The surface of the copper resistance protein CopZ from Pseudomonadota that this antibody Fv covered was mainly the face of one helix, together with the loop leading into it and a neighbouring patch near the end of the chain. All structures were modelled, and every gain or loss in binding came from computation, not experiment.

Target sequence: MPTFDVRGMTCGHCVKAVTASIHELDPAARVDVDLAGGVVKVESDRPAEAIANAIVEAGYEARPVS

Starting design: VH: QVQLQESGPGLVKPSETLSLTCTVSGGSISSSGYAWGWIRQPPGKGLEWIGSIYYQGITDYNPSLKSRVTISVDTSKNQFSLKMNSMTAADTAVYYCARSRHERGGGPGGGVYFFFDYWGQGTLVTVSS VL: QSALTQPPSVSGAPGQRVAISCTGSSAIFGDGNKIHWYQQLPRTAPKLLIYGSSERPSGVPDRFSGSQSGTSASLVITGLQPEDEADYFCQSIDRSIDLSVFGTGTKVTVL

Co-folded model of the target and the binder:
């Protein structure tokens, strides 16, 4: 399950924005956000780089960590 | 030049459901980086955020209103809608639709901002028997 | 719990400077959160005036400026003009309850 270190998420609105951007790439993706830890886990068959780019397009910094 | 226009009934009886639609023109509701929101303003009073929706169907609601509010989107019509159950006189207000934009901050501290850059002209909804 | 508080009204003569405060809790002002401002002319919808505490959208005159420090933000209008007579609202996120919150509003009167 691809995991991303995500910086800049400060509230529940950020979680919604990140989730929406990942669903733009993969509508079937399952997205799990640990807001306090700054970690996003994504079940998707898309490449980790594409998922990271979707998070960046939502306005955050993202690095794959798995 | 995105434009938003509210439509729906101006009069609602107590306990009934309000149903409003916002039509987006001059741009696509499916545009990246935006959410589509509802805000209301009782006559002579301040603004209250009701909730927002992303075109993918992801919703975000005012916690105090969440139990009676549903926001939905129809991308084929370039529209999003508000349903609010159990209306009372306290719900009499001008209802606005608006586009919520989030931006990466460029200044010290950084972060992502959530603000409303385009607004509809508003529609008065009166709750009266 | 948290609200964004503004003075109910301020006034000034044409050409003068007026300032509108917006104050709230650390749940709103902390951790890099920013304040946005809207102008609402009589009988019209709000219009974005300032975002990110100090950024002006295209078309907003530079006599409008915003700043933020501590638990307070300020909107300043210099060279006050009759068309600036309006209601002004600040807005941000209350992170303790994930609420997009608007300030109580300030009526600017041009004398």
């Amino acid at each position: 399950m691809p995991t991303f270190d995500v910086r800049g998420m400060t509230c529940g609105h950020c979680v919604k924005a990140v989730t929406a951007s990942i669903h733009e790439l993969d509508p079937a993706a399952r997205v799990d956000v640990d807001l306090a830890g700054g970690v996003v886990k994504v079940e998707s068959d898309r490449p980790a780089e594409a998922i990271a780019n979707a998070i960046v397009e939502a306005g955050y910094e993202a690095r794959p960590v798995s | 030049q995105v434009q938003l226009q509210e439509s729906g009934p101006g009069l609602v009886k107590p306990s009934e459901t309000l149903s409003l639609t916002c039509t987006v023109s001059g741009g696509s509701i499916s545009s990246s980086g935006y959410a589509w929101g509802w805000i209301r303003q009782p006559p002579g009073k301040g603004l209250e955020w009701i909730g927002s929706i992303y075109y993918q169907g992801i919703t975000d609601y005012n916690p105090s209103l969440k139990s009676r509010v549903t926001i939905s989107v129809d991308t084929s019509k370039n529209q999003f809608s508000l349903k609010m159950n159990s209306m009372t006189a306290a719900d009499t207000a001008v209802y606005y639709c608006a586009r919520s934009r989030h931006e990466r901050g460029g200044g010290p501290g950084g972060g992502v901002y959530f603000f409303f850059d385009y607004w509809g002209q508003g529609t008065l909804v009166t709750v009266s028997s | 719990q948290s609200a964004l508080t503004q003075p109910p009204s301020v006034s000034g003569a044409p050409g003068q400077r007026v300032a509108i405060s917006c104050t709230g809790s650390s749940a709103i002002f902390g951790d890099g959160n920013k304040i946005h401002w809207y102008q609402q002319l009589p009988r019209t919808a709000p219009k974005l005036l300032i975002y990110g505490s100090s950024e002006r959208p295209s078309g907003v005159p530079d006599r409008f400026s915003g700043s933020q420090s501590g638990t307070s933000a300020s909107l300043v209008i210099t060279g006050l003009q009759p068309e600036d007579e309006a209601d002004y609202f600040c807005q941000s996120i209350d992170r303790s309850i994930d609420l997009s919150v608007f300030g109580t509003g300030t009526k600017v009167t041009v004398l």

Binder residues are marked HC (heavy chain) or LC (light chain) and numbered sequentially along each chain; unmarked residues belong to the target. At the start, CDR-H2 lay along the helix from H13 to E24, and CDR-L3 met its beginning at T10 to H13. CDR-H3 touched the helix and reached across to A58, G59 and Y60. Each trial was compared with the incumbent, the best design up to that point.

Trial 1, HC H102R, was predicted to be beneficial. The CDR-H3 histidine had rested against A58 and hydrogen-bonded to its backbone. Arginine did the same and also bonded to the backbone of E57, although HC F114 lost touch with C14. A long, flexible hydrogen-bond donor plausibly suited the exposed carbonyls at this helix end. The variant became the incumbent.

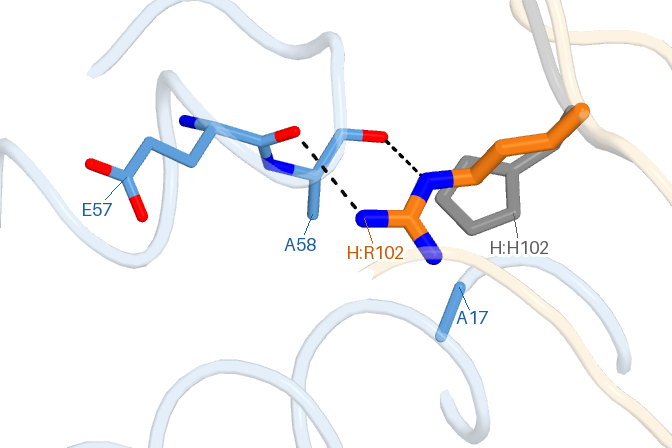
HC H102R beside A17, E57 and A58, with the old side chain in gray, the new one in orange and target residues in blue. Each close-up shows one of several predicted models, with close polar atoms joined by dashes; some don't hold up in repeat predictions, and the text doesn't count them.

Trial 2 combined HC I58S with LC I93Q/S100L and was predicted to be strongly deleterious. HC I58 had covered K16, T19 and A20, while in CDR-L3, LC I93 lay against H13 and LC S100 grazed it. The variant could not be placed reliably on the target. Serine may have left the helix face too exposed, but the changes around H13 could equally have been responsible.

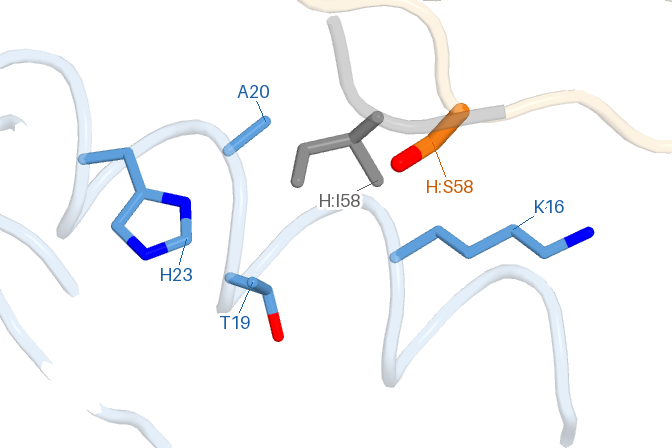
HC I58S with K16, T19, A20 and H23.

For trial 3, HC I58D/V112R, the prediction was also severely deleterious. Both substitutions put a charge where a branched hydrocarbon had sat, HC I58 on the helix and HC V112 against G59 and Y60. No dependable complex emerged. Burying either charge could have been costly, even with K16 close to the aspartate.

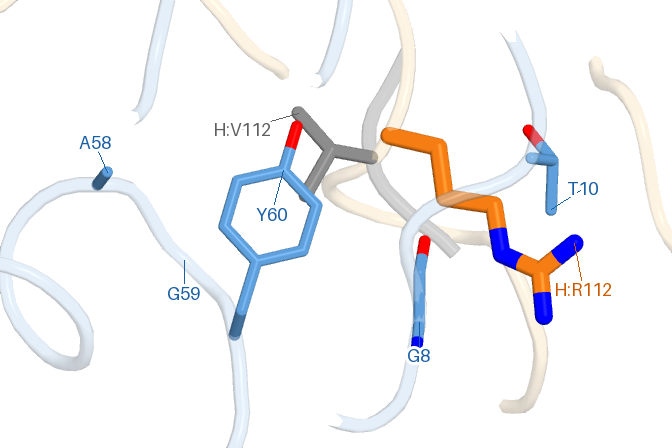
HC V112R laid onto the earlier pose, with G8, T10, A58, G59 and Y60.

In trial 4, HC T59S with LC I93T/S100D was predicted to be beneficial. HC S59 kept the hydrogen bond to K16, which used the binder's backbone. LC T93 only brushed C11 and H13, easing off the histidine, while LC D100 pressed against H13 and hydrogen-bonded to it where serine had hardly reached. A carboxylate is a natural partner for an imidazole NH, though its contribution was not isolated.

CDR-H3 also settled differently. HC R104 met E61, and the backbone of HC V112 bonded to the G8 backbone and to T10. Contacts lost included HC D60 packing with H13, HC V112 with G59, and the HC R102 bond to E57. All three substitutions were carried forward.

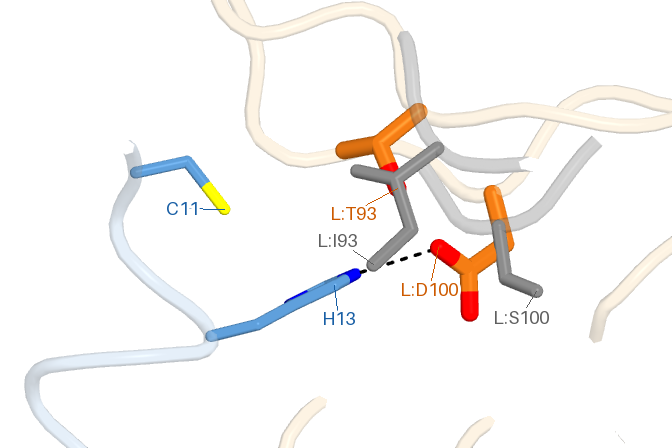
LC I93T/S100D with C11 and H13.

Trial 5 paired HC Y55H with LC D100T and came out neutral in the prediction. Histidine preserved the tyrosine's hydrogen bond to E24, and HC Q56 took over from HC S32 as another partner of that glutamate. LC T100 still bonded to H13, now through its backbone as well. Hydrogen bonding thus seemed to matter more at LC 100 than negative charge. The incumbent stayed.

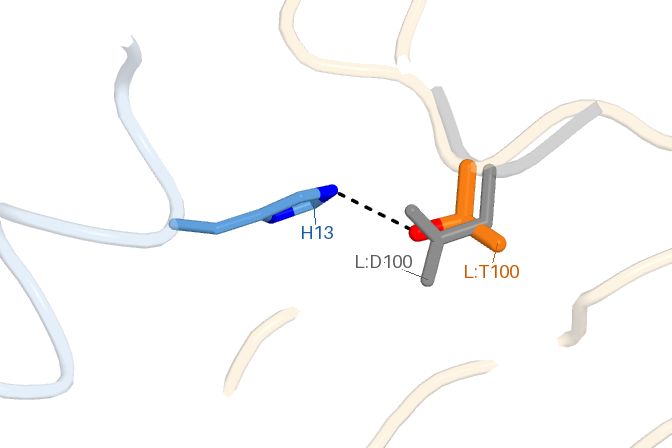
LC D100T with H13.

A large deleterious effect was predicted for trial 6, HC Y54N with LC T93S. The tyrosine had spread over K16, A17 and A20, whereas LC T93 had only skimmed C11 and H13. The model found no convincing arrangement for the variant. Loss of the ring seemed the likelier cause, since small alanines leave a flat surface that asparagine would cover poorly.

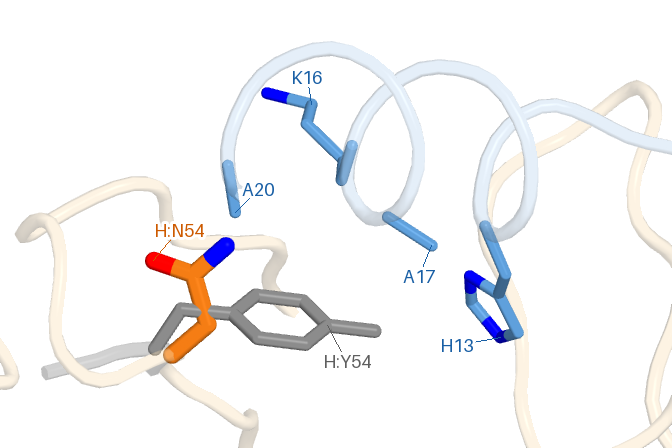
HC Y54N laid onto the earlier pose, with H13, K16, A17 and A20.

LC D31G, in trial 7, was predicted to be neutral and was not kept. Neither residue at this CDR-L1 position had lasting contact with the target. Elsewhere, HC R104 lost its salt bridge to E61 and HC V112 its bond to G8, while HC R102 regained E57 and HC V112 regained G59. CDR-H3 apparently had alternative contacts of similar worth.

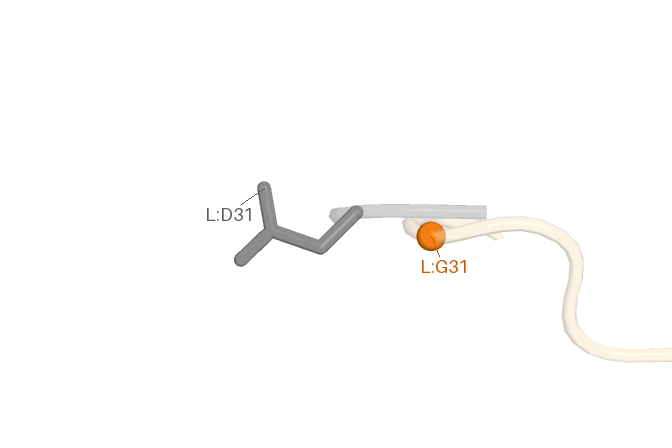
LC D31G, with no target residue near enough to be drawn.

Trial 8 introduced HC Y54Q/R104Y, which was predicted to be highly deleterious. Glutamine removed the ring from K16, A17 and A20, and tyrosine removed the charge that had paired with E61. The binding mode became uncertain. Because that salt bridge had vanished harmlessly in trial 7, suspicion fell more on HC 54, although a bulky ring at HC 104 could have caused trouble of its own.

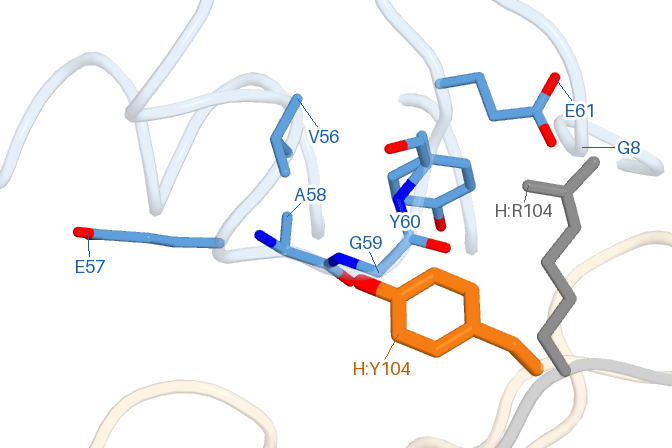
HC R104Y laid onto the earlier pose, with G8 and V56 through E61.

The substitutions of trial 9, HC D60V and LC D100H, were together predicted to be strongly deleterious. HC D60 had hydrogen-bonded to H13 and lain against K16; valine merely touched H13. LC H100 retained both packing and a hydrogen bond with H13. Farther away, HC Y55 let go of E24 and HC V112 of G8, and a few new contacts, such as HC I58 with H23, did not compensate. Removing both carboxylates beside H13 and K16 probably spoiled the polar match.

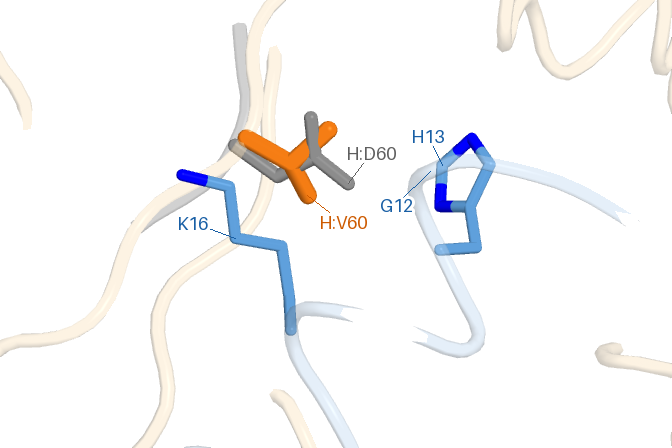
HC D60V with G12, H13 and K16.

Trial 10, HC R102F/V112T, was predicted to be deleterious by a wide margin. Phenylalanine could not reproduce the arginine's hydrogen bond to the A58 backbone. Threonine could in principle keep the valine's backbone bonds to G8 and T10, but brought a hydroxyl toward Y60. With no trustworthy model of the complex, neither explanation could be checked.

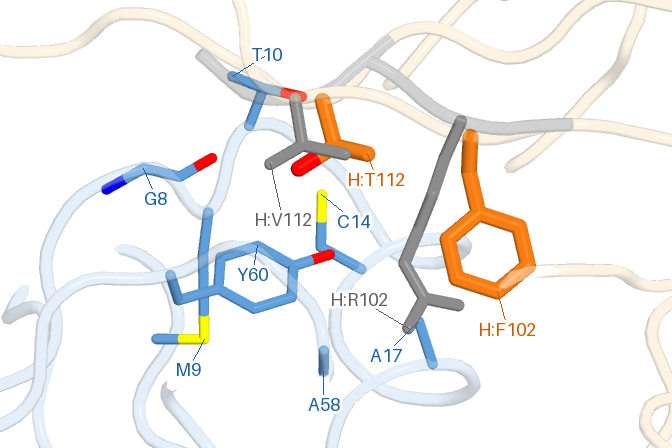
HC R102F/V112T laid onto the earlier pose, with G8, M9, T10, C14, A17, A58 and Y60.

Trial 11 tested HC R102Y alone, and the predicted effect was severely deleterious. The arginine's hold on A58 gave way to a complex that could not be modelled with confidence. Tyrosine can donate a hydrogen bond, so the problem was probably the size and geometry of its rigid six-membered ring. That suggested the phenylalanine might have been enough to explain trial 10.

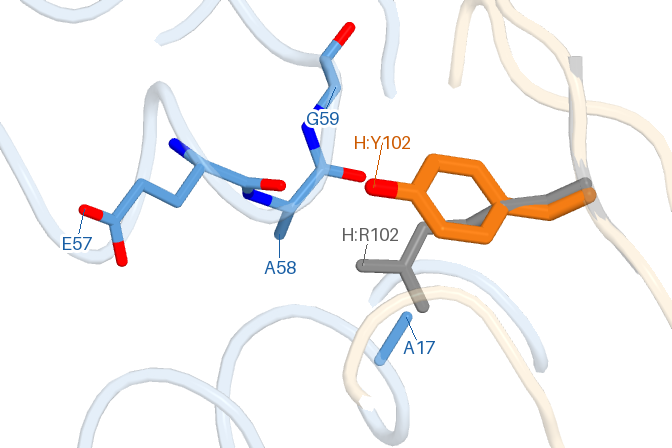
HC R102Y laid onto the earlier pose, with A17, E57, A58 and G59.

In trial 12, HC Q56W/D60E was predicted to be very deleterious. HC Q56 had fitted against A20 and H23 while bonding to the A20 backbone, and HC D60 had engaged H13 and K16. The variant had no well-defined position on the target. Tryptophan may have crowded the helix, or the longer glutamate may have overshot H13 despite keeping the charge.

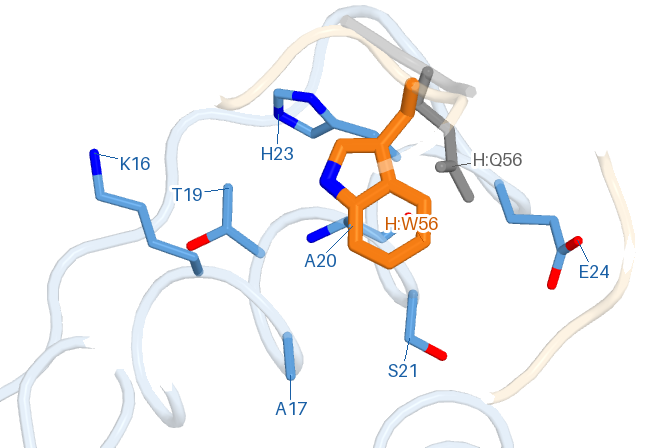
HC Q56W laid onto the earlier pose, with K16, A17, T19, A20, S21, H23 and E24.

HC R104G/G109A/F114L, in trial 13, gave a strongly deleterious prediction. Glycine at HC 104 gave up E61 and just grazed G59, and HC 109 stayed clear of the target before and after. HC F114 had covered H13, C14 and A17, but leucine made no stable contact. HC V112 also lost its bonds to G8 and T10. The phenyl ring may have anchored CDR-H3 against the helix, though the added glycine could also have loosened the loop.

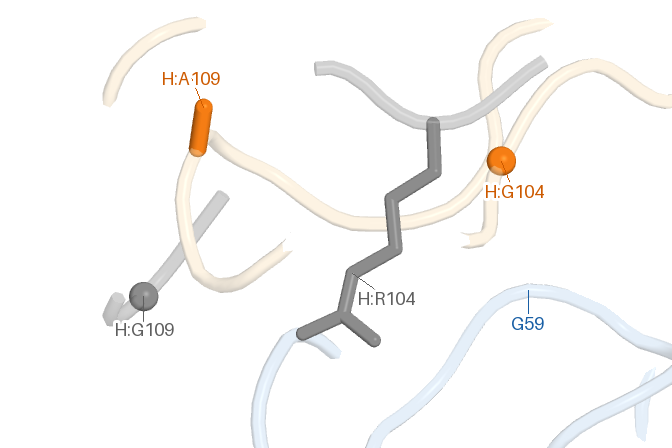
HC R104G/G109A near G59, with the old binder laid onto the new pose.

Trial 14 joined HC R102N to LC K34Y and was predicted to be beneficial. Asparagine kept the hydrogen bond to the A58 backbone without the arginine's packing. Neither residue at LC 34 touched the target consistently, but LC R95 picked up contact with T10. The contacts did not clearly explain the gain: a compact donor may have been easier to hold in place, or the tyrosine may have supported the loops indirectly. This variant became the incumbent.

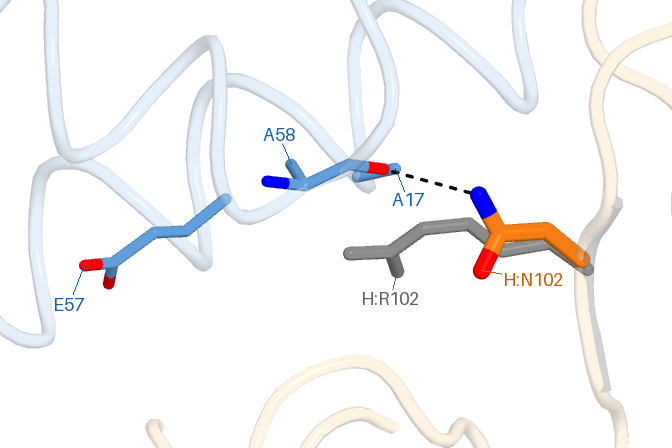
HC R102N with A17, E57 and A58.

Trial 15, HC Y54M/Y55D, was predicted to be heavily deleterious. Methionine touched K16, T19 and A20 but left A17, and aspartate lost the hydrogen bond to E24, whose like charge probably repelled it. The binder shifted, separating HC S32 from E24 and HC Q56 from A20. New bonds from HC Q56 to H23 and the A29 backbone, and a salt bridge between HC D60 and K16, did not make up the difference.

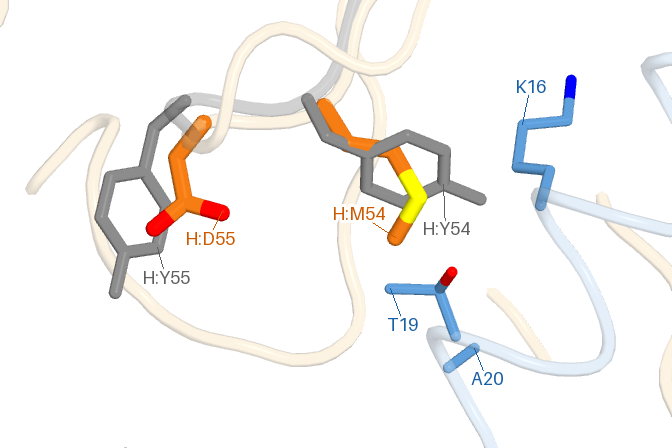
HC Y54M/Y55D with K16, T19 and A20, the old binder laid onto the new pose.

For trial 16, HC Y54R/Y55R with LC G32L, the predicted outcome was strongly deleterious. HC R55 turned the hydrogen bond with E24 into a salt bridge, and LC L32 lay against T10, which glycine had scarcely reached. However, HC R54 kept only A17 and A20, losing K16, perhaps through repulsion. HC S32 also lost E24, and HC Q56 traded H23 for E24. Attractive new contacts apparently could not offset the disturbance along the helix.

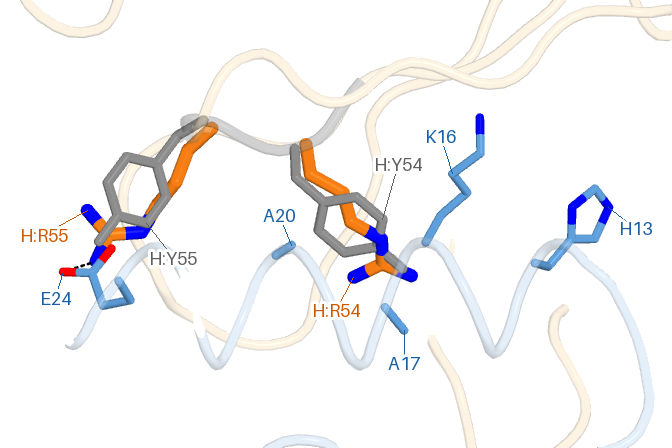
HC Y54R/Y55R with H13, K16, A17, A20 and E24.

Trial 17, HC Y54M/G110S/G111T, was predicted to be deleterious to a large degree. Methionine reached the same K16, A17 and A20 as tyrosine. HC S110 skimmed G8 as glycine had, and HC T111 made firmer contact with T10. HC D60 gained a salt bridge to K16, but HC V112 lost its bond to T10, HC S32 its bond to E24, and HC Q56 its contact with H23. Methionine may have been a poor stand-in for a flat ring, or CDR-H3 may have needed its flexible glycines.

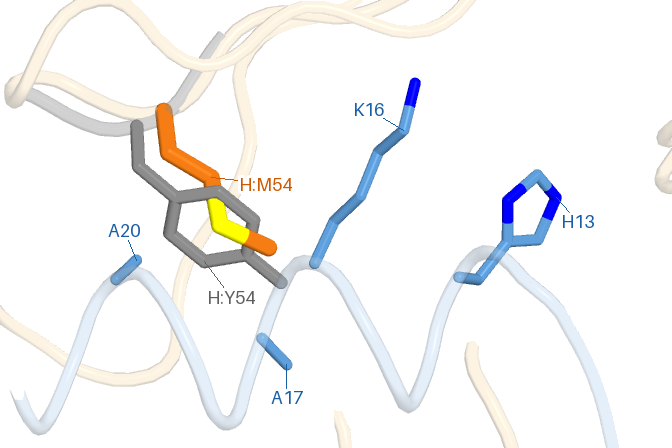
HC Y54M with H13, K16, A17 and A20.

The best design overall came from trial 14. Relative to the start it carried HC T59S/H102N and LC K34Y/I93T/S100D, and it was predicted to bind far better, with a confidently modelled interface.

Final design: VH: QVQLQESGPGLVKPSETLSLTCTVSGGSISSSGYAWGWIRQPPGKGLEWIGSIYYQGISDYNPSLKSRVTISVDTSKNQFSLKMNSMTAADTAVYYCARSRNERGGGPGGGVYFFFDYWGQGTLVTVSS VL: QSALTQPPSVSGAPGQRVAISCTGSSAIFGDGNYIHWYQQLPRTAPKLLIYGSSERPSGVPDRFSGSQSGTSASLVITGLQPEDEADYFCQSTDRSIDLDVFGTGTKVTVL

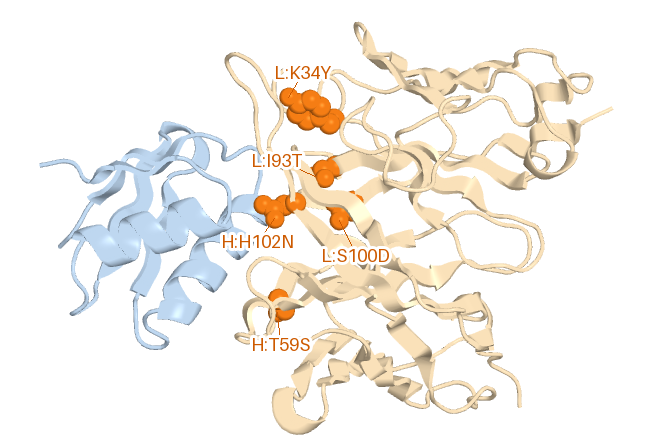
The whole final complex, with the target in pale blue, the binder in pale orange and side chains that differ from the start as orange spheres.

Taken together, the predictions favored broad nonpolar cover of the target helix: HC Y54 over K16, A17 and A20, HC I58 beside it, and HC F114 over H13, C14 and A17. Every variant that replaced one of these fared much worse, although each carried other substitutions too. Around that core they favored hydrogen-bonding side chains, with aspartate at HC 60 and aspartate or threonine at LC 100 for H13, glutamine at HC 56 for the A20 backbone, and tyrosine or histidine at HC 55 for E24. The A58 backbone was best served by asparagine or arginine at HC 102. HC V112 lay against Y60 with its backbone toward G8 and T10, while the salt bridge to E61 appeared dispensable.

The clearest thing to avoid was a six-membered ring at HC 102. With less certainty, the predictions also argued against charged or small polar residues on the helix face, an acid facing E24, extra bulk at HC 56, stripping both acids from around H13, and replacing the CDR-H3 glycines near G8 and T10.